# Substitutions in a nanobody against a Ruminococcus DUF2185 protein

The target is a DUF2185 domain-containing protein from Ruminococcus.

Target sequence: MKNTFPFADSPDVAVFTCCHITDEGEPVLYVSHDDDGYWQFLCGGHHSNEDARLVSLQYIYKLDNTVGETAELGDGQSAERSAVGEKWVVL

Starting nanobody, numbered sequentially along the chain: QLQLVESGGGLVQAGGSMRLSCAASRNSGNYVMGWHRQAPGKQRELVAKIERHLTDYADSVKGRFTISRDNTKNTVYLQMNSLKVEDTAVYYCAAGKLFRPDTYWGQGTQVTVSS

Modelled complex:
């Protein structure tokens, strides 16, 4: 399957994620397109500021292409899912 | 500019219940919302927070207090049961986005628990 980049943003844009995903292998279960323009791709647990990691949007997409299903979230919108492969629920 | 307005505080007898509300001026669903309190002569402490649907509580209030949110009303609640005199404090609503330095605070609401 050809990898078409589904986000309007550049693949090189910096996005927030958490160490639980980058270091501990947790799945992406929460996606937020914040009203300040930043994207966040997070695990399903609690977070503190020490958990923050900045990565490229391309890094996240290569890690889990199914986050591309959230590419249409507008500013201030977020979505979560119970597991990889389950439906995203816009919050 | 997110604005927070608390309500529901007041005087209550020990063993009683009280519900605080915190209305946000706009969509706050992607904010971590919380309640802090400050008793006279003490430092402000976190009481409860809610990140999406995930809740966390200070040990001193577990089992007695419940934080909840209604995203359709942009409102966060603190249900306080089995109140003790040591729960007497000014209660502040707080909101912030993960990984950002800014915290928005309400003006505070006094809760006084009498014996």
């Amino acid at each position: 399957m050809k990898n078409t980049f589904p986000f309007a943003d550049s693949p090189d844009v910096a996005v927030f994620t958490c160490c639980h995903i980058t270091d501990e292998g947790e799945p992406v279960l929460y996606v937020s397109h914040d009203d300040d323009g930043y994207w966040q791709f997070l695990c399903g647990g609690h977070h503190s500021n020490e958990d923050a990691r900045l990565v490229s949007l391309q890094y996240i997409y290569k890690l889990d292409n199914t986050v591309g299903e959230t590419a249409e979230l507008g500013d201030g919108q977020s979505a979560e899912r119970s597991a990889v492969g389950e439906k995203w629920v816009v919050l | 500019q997110l604005q927070l307005v608390e309500s529901g505080g007041g005087l209550v007898q020990a063993g009683g219940s009280m519900r605080l509300s915190c209305a946000a001026s706009r969509n706050s669903g992607n904010y971590v919302m919380g309640w802090h309190r400050q008793a006279p002569g003490k430092q402000r402490e976190l009481v409860a927070k809610i990140e999406r649907h995930l809740t966390d509580y200070a040990d001193s209030v577990k089992g007695r207090f419940t934080i909840s949110r209604d995203n359709t009303k942009n409102t966060v609640y603190l249900q306080m049961n089995s109140l003790k005199v040591e729960d007497t404090a000014v209660y502040y609503c707080a909101a912030g986005k993960l990984f950002r330095p800014d915290t928005y605070w309400g003006q505070g609401t006094q809760v006084t628990v009498s014996s």

All structures and binding effects described here come from computation, and none has been measured.

## CDR2, CDR3 and the region around target His46

The first mutant changes binder aspartate 56, which only grazes target His46, to tyrosine. The predicted effect on binding, judged against the starting design, is a reduction. The mutant cannot be placed reliably on the target, so its contacts offer no explanation. The starting design remains the template, the best design so far and the basis for the next mutant.

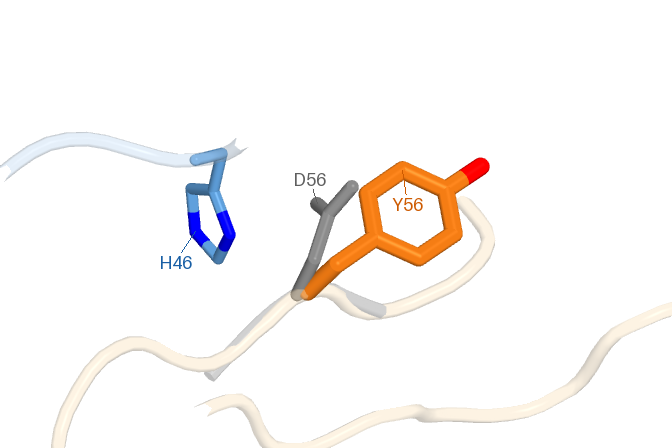
Aspartate 56 to tyrosine, overlaid on the template's pose near target His46, with the old side chain gray, the new one orange and the target blue. Dashes in these pictures mark polar contacts in a single prediction; the text follows the consensus of the predictions, so the two can differ.

The next mutant changes glutamate 51 to glutamine and phenylalanine 99 to arginine. Binder Glu51 rests against target His46 and hydrogen-bonds to His47, while binder Phe99 lies among target Phe16, Leu42, His47, Asn49 and Ala52. The pair is predicted to be strongly detrimental to binding, and no dependable pose emerges. Placing a charge in a partly nonpolar patch is a plausible cause, although neither substitution is isolated.

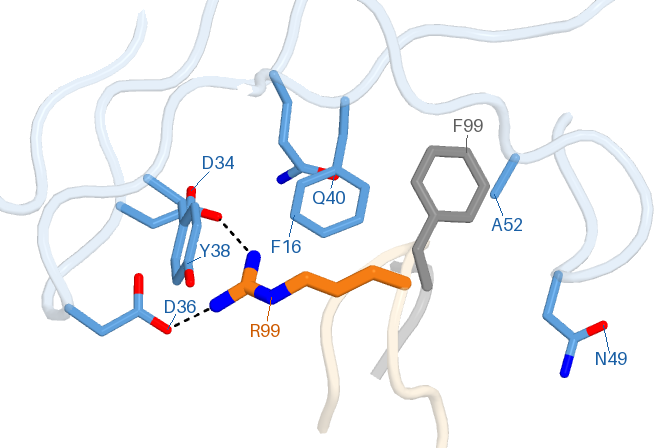
Phenylalanine 99 to arginine, with target Phe16, Asp34, Asp36, Tyr38, Gln40, Asn49 and Ala52.

## The acidic loop and its neighbours

Binder asparagine 30, which hydrogen-bonds to target Asp34, is changed to histidine. The predicted outcome is a gain of affinity, and this mutant becomes the template. His30 lies against target Asp34, Asp35 and Gly76 and hydrogen-bonds to the backbone of the last two, while binder Tyr31 gains contact with Asp35. The ring probably helps by combining a broad surface with hydrogen-bonding nitrogens.

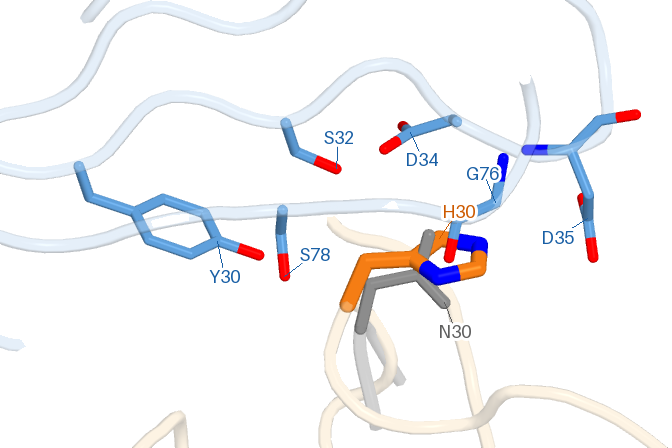
Asparagine 30 to histidine, with target Tyr30, Ser32, Asp34, Asp35, Gly76 and Ser78.

Histidine 30 to threonine, at the site between target Asp35 and Gly76, is combined with leucine 54 to isoleucine, over target Gly45 and His46. Judged against the template, modelled binding is reduced. Ile54 keeps both neighbours, but Thr30 touches only target Ser32 and Gly76. Salt bridges from binder Arg52 to target Glu80 and from binder Lys97 to target Asp36 also disappear. Threonine may be too short to span the site, though isoleucine could share the cost.

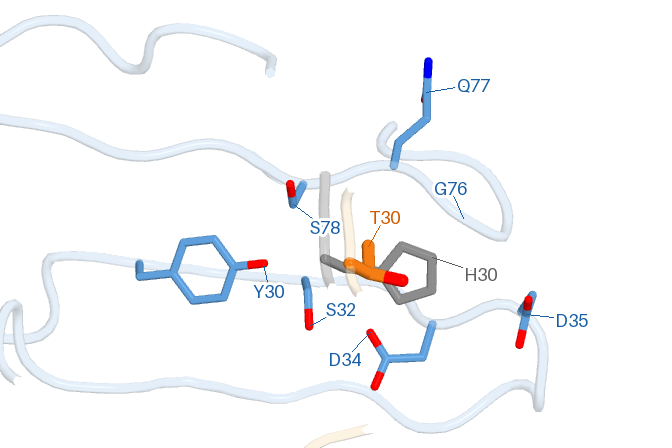
Histidine 30 to threonine, with target residues including Ser32, Asp34, Asp35 and Gly76.

Another mutant changes threonine 55 to glutamine and lysine 97 to arginine. Binder Thr55 skims target His46, whereas Lys97 contacts target Asp34 and forms salt bridges with Asp35 and Asp36. The pair is predicted to be beneficial, and both substitutions enter the template. Gln55 stays peripheral, Arg97 keeps both bridges and leans on Asp36, and binder His30 adds a hydrogen bond to Asp35. The broad guanidinium group may suit the clustered carboxylates, but its contribution is not separated from that of Gln55.

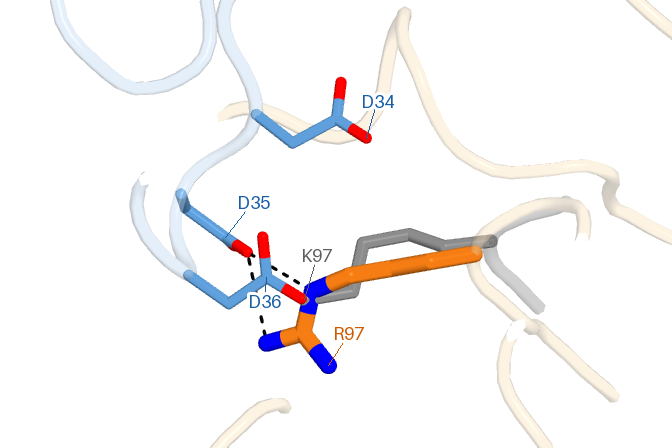
Lysine 97 to arginine, with target Asp34, Asp35 and Asp36.

Binder leucine 54, which covers target Gly45 and His46, is changed to aspartate. The prediction is a loss of affinity. Asp54 hydrogen-bonds to His46 but leaves Gly45, and binder Arg52 loses its bond to the Gly45 backbone. The new polar contact apparently does not repay the lost nonpolar cover, and added negative charge may be unwelcome on an acidic target.

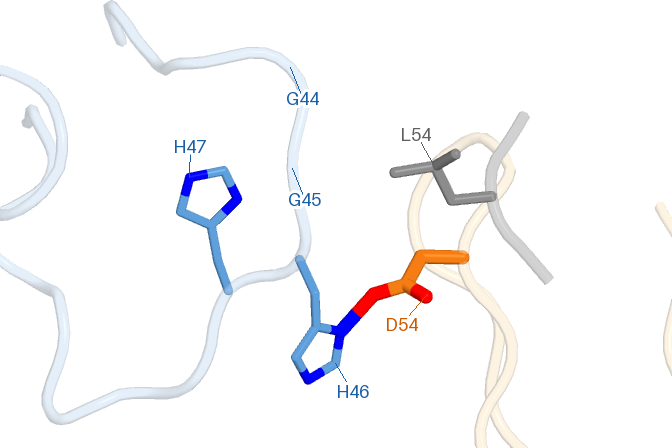
Leucine 54 to aspartate, with target Gly44, Gly45, His46 and His47.

Histidine 30 to asparagine and arginine 97 to lysine restore two starting residues. In the template, His30 spans target Asp34, Asp35 and Gly76, and Arg97 pairs with Asp35 and Asp36. The computed effect on binding is a reduction. Asn30 hydrogen-bonds to target Ser32 and Asp34 but misses Gly76, and Lys97 retains only the Asp35 bridge. Thinner coverage of the acidic loop is the likely reason.

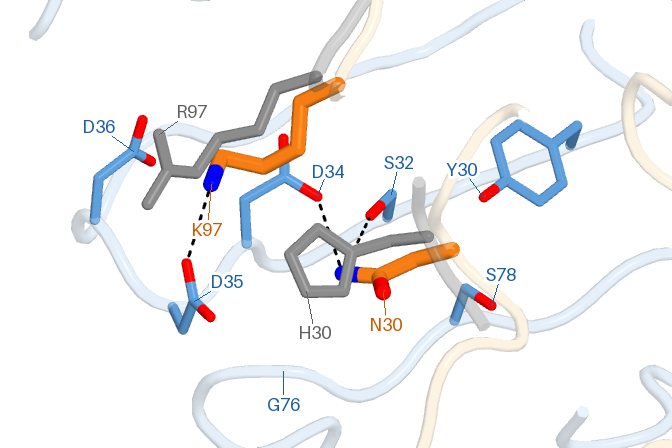
Histidine 30 to asparagine and arginine 97 to lysine, with target residues including Ser32, Asp34, Asp35, Asp36 and Gly76.

Arginine 97 to leucine is paired with arginine 100 to glutamine. Binder Arg97 forms salt bridges with target Asp35 and Asp36, and Arg100 does so with Asp34 and Asp36 while touching target Phe16. Applied together, the substitutions are predicted to be highly detrimental. No reliable pose is found, but removing two positive charges opposite three aspartates plausibly costs much of the electrostatic attraction.

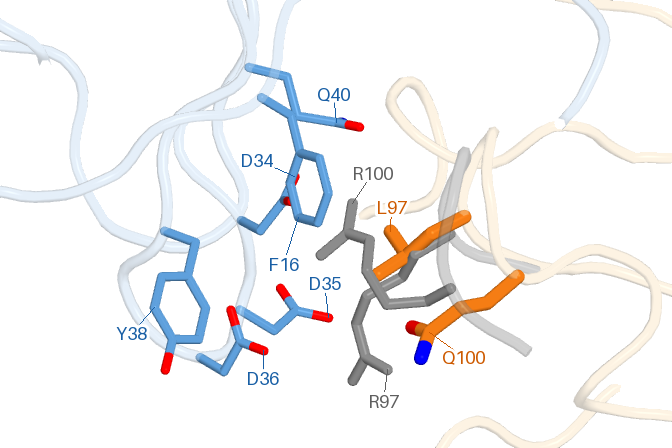
Arginine 97 to leucine and arginine 100 to glutamine, with target Phe16, Asp34, Asp35, Asp36, Tyr38 and Gln40.

## CDR3 and the patch around target Phe16

Binder phenylalanine 99, now touching target Phe16, Leu42, His47, Asp51 and Ala52, is changed to threonine. The predicted outcome is a large loss of affinity. Thr99 reaches only Phe16 and Ala52, and binder His30 loses its hydrogen bonds to target Asp35. The hydroxyl group may be poorly suited to this largely nonpolar setting.

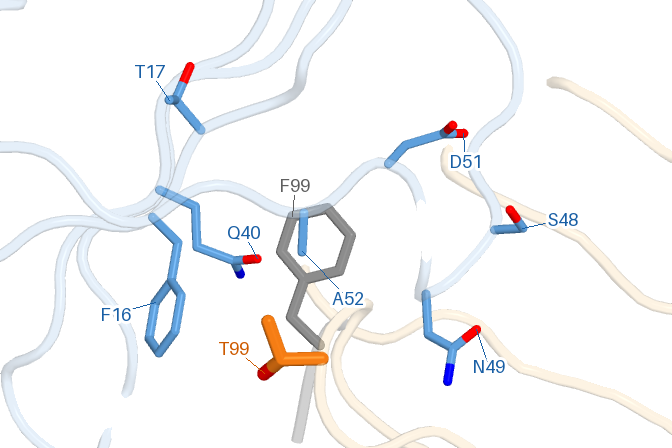
Phenylalanine 99 to threonine, with target Phe16, Thr17, Gln40, Ser48, Asn49, Asp51 and Ala52.

The next mutant changes leucine 98, which rests on target His47, to asparagine, and phenylalanine 99, in the same patch as before, to valine. The modelled effect on binding is an improvement, and both are carried forward. Asn98 hydrogen-bonds to target Gln40 and touches Leu42. Val99 keeps all five of phenylalanine's partners, and the binder backbone at positions 97 and 99 now bonds to Gln40. A compact nonpolar residue may let the loop settle closer, although the gain belongs to the pair.

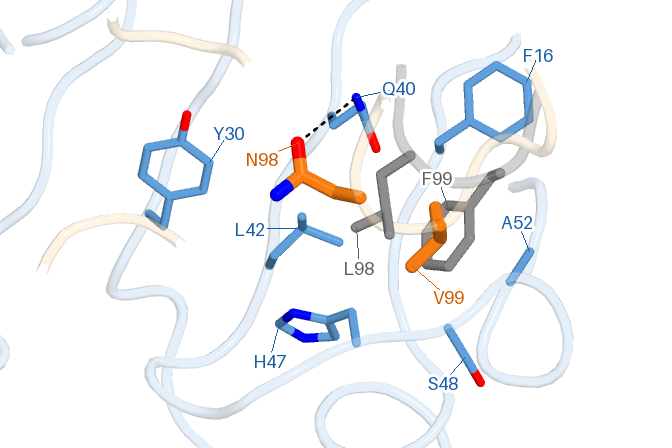
Leucine 98 to asparagine and phenylalanine 99 to valine, with target residues including Phe16, Gln40, Leu42, His47 and Ala52.

## Contacts of CDR1 and CDR3

Arginine 26 to alanine is combined with arginine 97 to glutamate. Binder Arg26 has only marginal contact with target Asp35, whereas Arg97 forms a salt bridge with it and a backbone hydrogen bond to target Gln40. The combination is predicted to be severely detrimental. Ala26 makes no lasting contact, and Glu97 keeps the backbone bond but brings negative charge close to target Asp34 and Asp35. Repulsion is a likely cause, perhaps compounded by losing the charge at position 26.

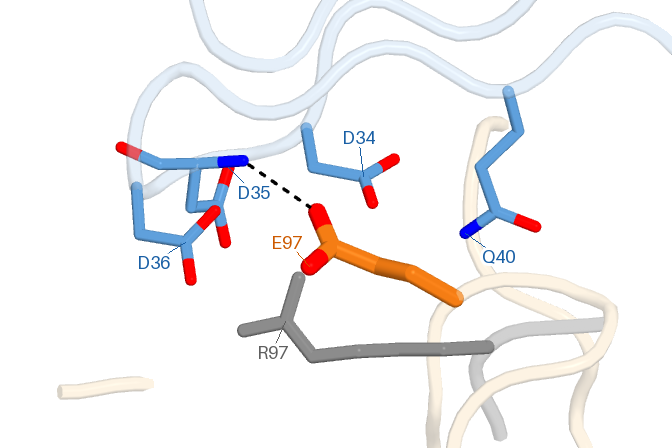
Arginine 97 to glutamate, with target Asp34, Asp35, Asp36 and Gln40.

Histidine 30 to isoleucine accompanies valine 99 to threonine. Binder His30 contacts target Asp35 and bonds to the Gly76 backbone, while Val99 occupies the Phe16 patch. The prediction is a large drop in affinity. Ile30 touches target Gly76 and Gln77 without hydrogen bonding. Thr99 adds a bond to target Gln40 but loses Phe16, Leu42 and Asp51. Because threonine and valine are similar in size, polarity may matter more than bulk here, though Ile30 confounds the comparison.

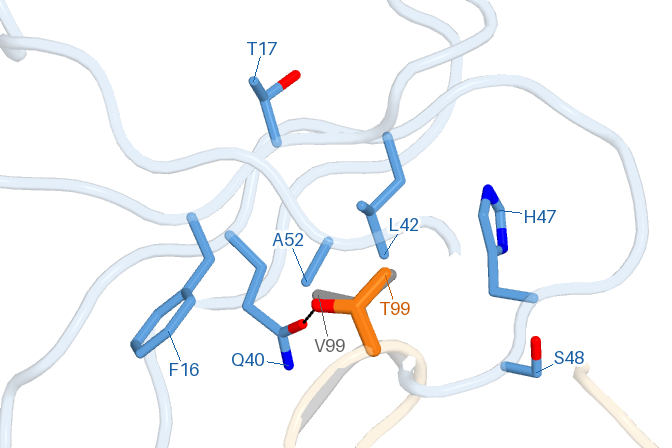
Valine 99 to threonine, with target residues including Phe16, Gln40, Leu42, His47 and Ala52.

A further mutant changes asparagine 27 to histidine and tyrosine 31 to alanine. Binder Asn27 hydrogen-bonds to the backbone of target Gly76, and binder Tyr31 to target Asp35. Relative to the template, computed binding is greatly reduced. His27 bonds instead to the backbone of target Leu91, Ala31 has no stable partner, and binder His30 loses Asp35. Together the substitutions seem to loosen the hold of CDR1 on the acidic loop.

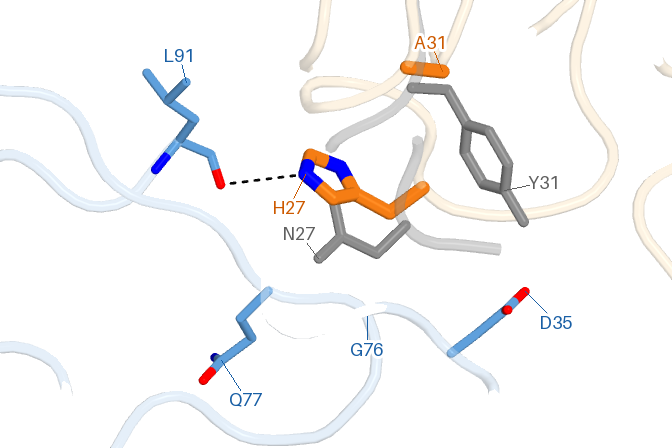
Asparagine 27 to histidine and tyrosine 31 to alanine, with target Asp35, Gly76, Gln77 and Leu91.

## The rim near target Asn49 and Glu80

Binder proline 101, which just brushes target Asn49, is changed to glutamate. This is predicted to be detrimental to binding. Glu101 makes fuller contact with Asn49, but binder Asn98 loses its hydrogen bond to target Gln40. Proline may help hold CDR3 in shape, and the added negative charge may also carry a cost.

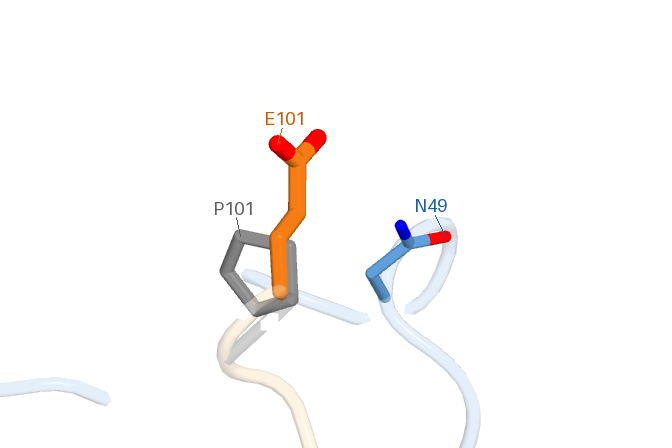
Proline 101 to glutamate, with target Asn49.

Binder histidine 53, in faint contact with target Glu80, is changed to arginine. The predicted outcome is essentially no change in affinity, and the template is kept. Arg53 remains just as peripheral and forms no salt bridge, which suggests that positive charge does little unless it engages a partner.

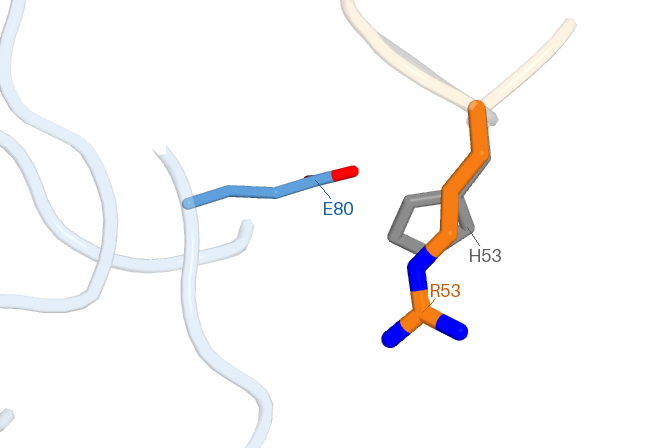
Histidine 53 to arginine, with target Glu80.

## The surfaces at target Gly76 and Gly45

Histidine 30 to glycine is paired with leucine 54 to phenylalanine. Binder His30 sits against target Asp35 and Gly76, and Leu54 against target Gly45 and His46. The expected effect on binding is a large reduction. Gly30 makes only a backbone hydrogen bond to target Tyr30. Phe54 keeps leucine's neighbours, but binder Arg52 loses its packing against target Gly44 and Leu91. The missing histidine ring, a more flexible CDR1 and crowding in CDR2 could each contribute.

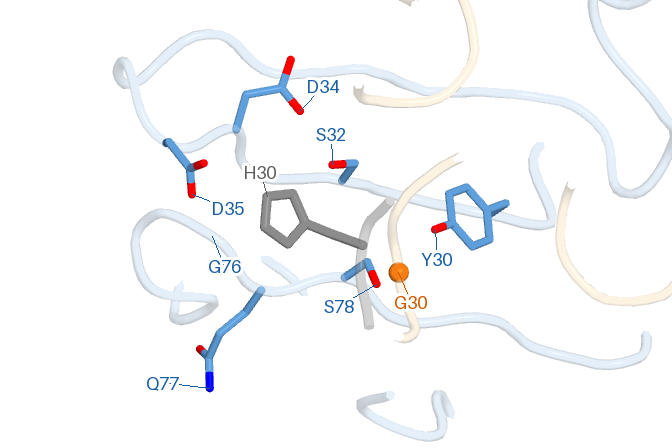
Histidine 30 to glycine, with target residues including Tyr30, Asp34, Asp35 and Gly76.

## The whole interface

The best design carries asparagine 30 to histidine, threonine 55 to glutamine, lysine 97 to arginine, leucine 98 to asparagine and phenylalanine 99 to valine. It is predicted to bind far better than the starting nanobody, and its interface is modelled with confidence.

Final sequence: QLQLVESGGGLVQAGGSMRLSCAASRNSGHYVMGWHRQAPGKQRELVAKIERHLQDYADSVKGRFTISRDNTKNTVYLQMNSLKVEDTAVYYCAAGRNVRPDTYWGQGTQVTVSS

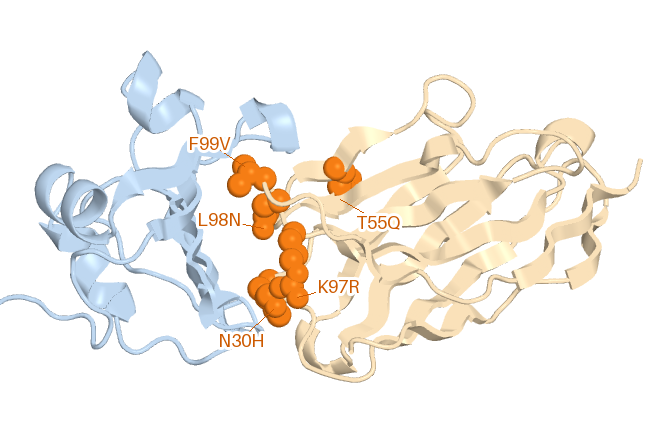
The final complex, with the target pale blue, the binder pale orange and the side chains that differ from the start shown as orange spheres.

The predictions favor arginines at binder positions 97 and 100, facing target Asp34, Asp35 and Asp36. Between them they favor a nonpolar residue at 99 against target Phe16 and Leu42, best seen as valine alongside Asn98, which bonds to target Gln40. In CDR1, histidine at 30 is the only substitution shown to help on its own, and it is flanked by hydrogen bonds from Asn27 and Tyr31. In CDR2, leucine at 54 covers target Gly45 and His46. Binder Glu51 bonds to target His46 and His47, and binder Arg52 pairs with target Glu80, although neither is tested alone.

The predictions disfavor threonine at 99, acidic residues at 54 or 101, and tyrosine at 56. On the less direct evidence of double mutants, they also argue against removing or reversing the positive charge of CDR3, placing a charge at 99, and replacing His30 or its hydrogen-bonding neighbours in CDR1.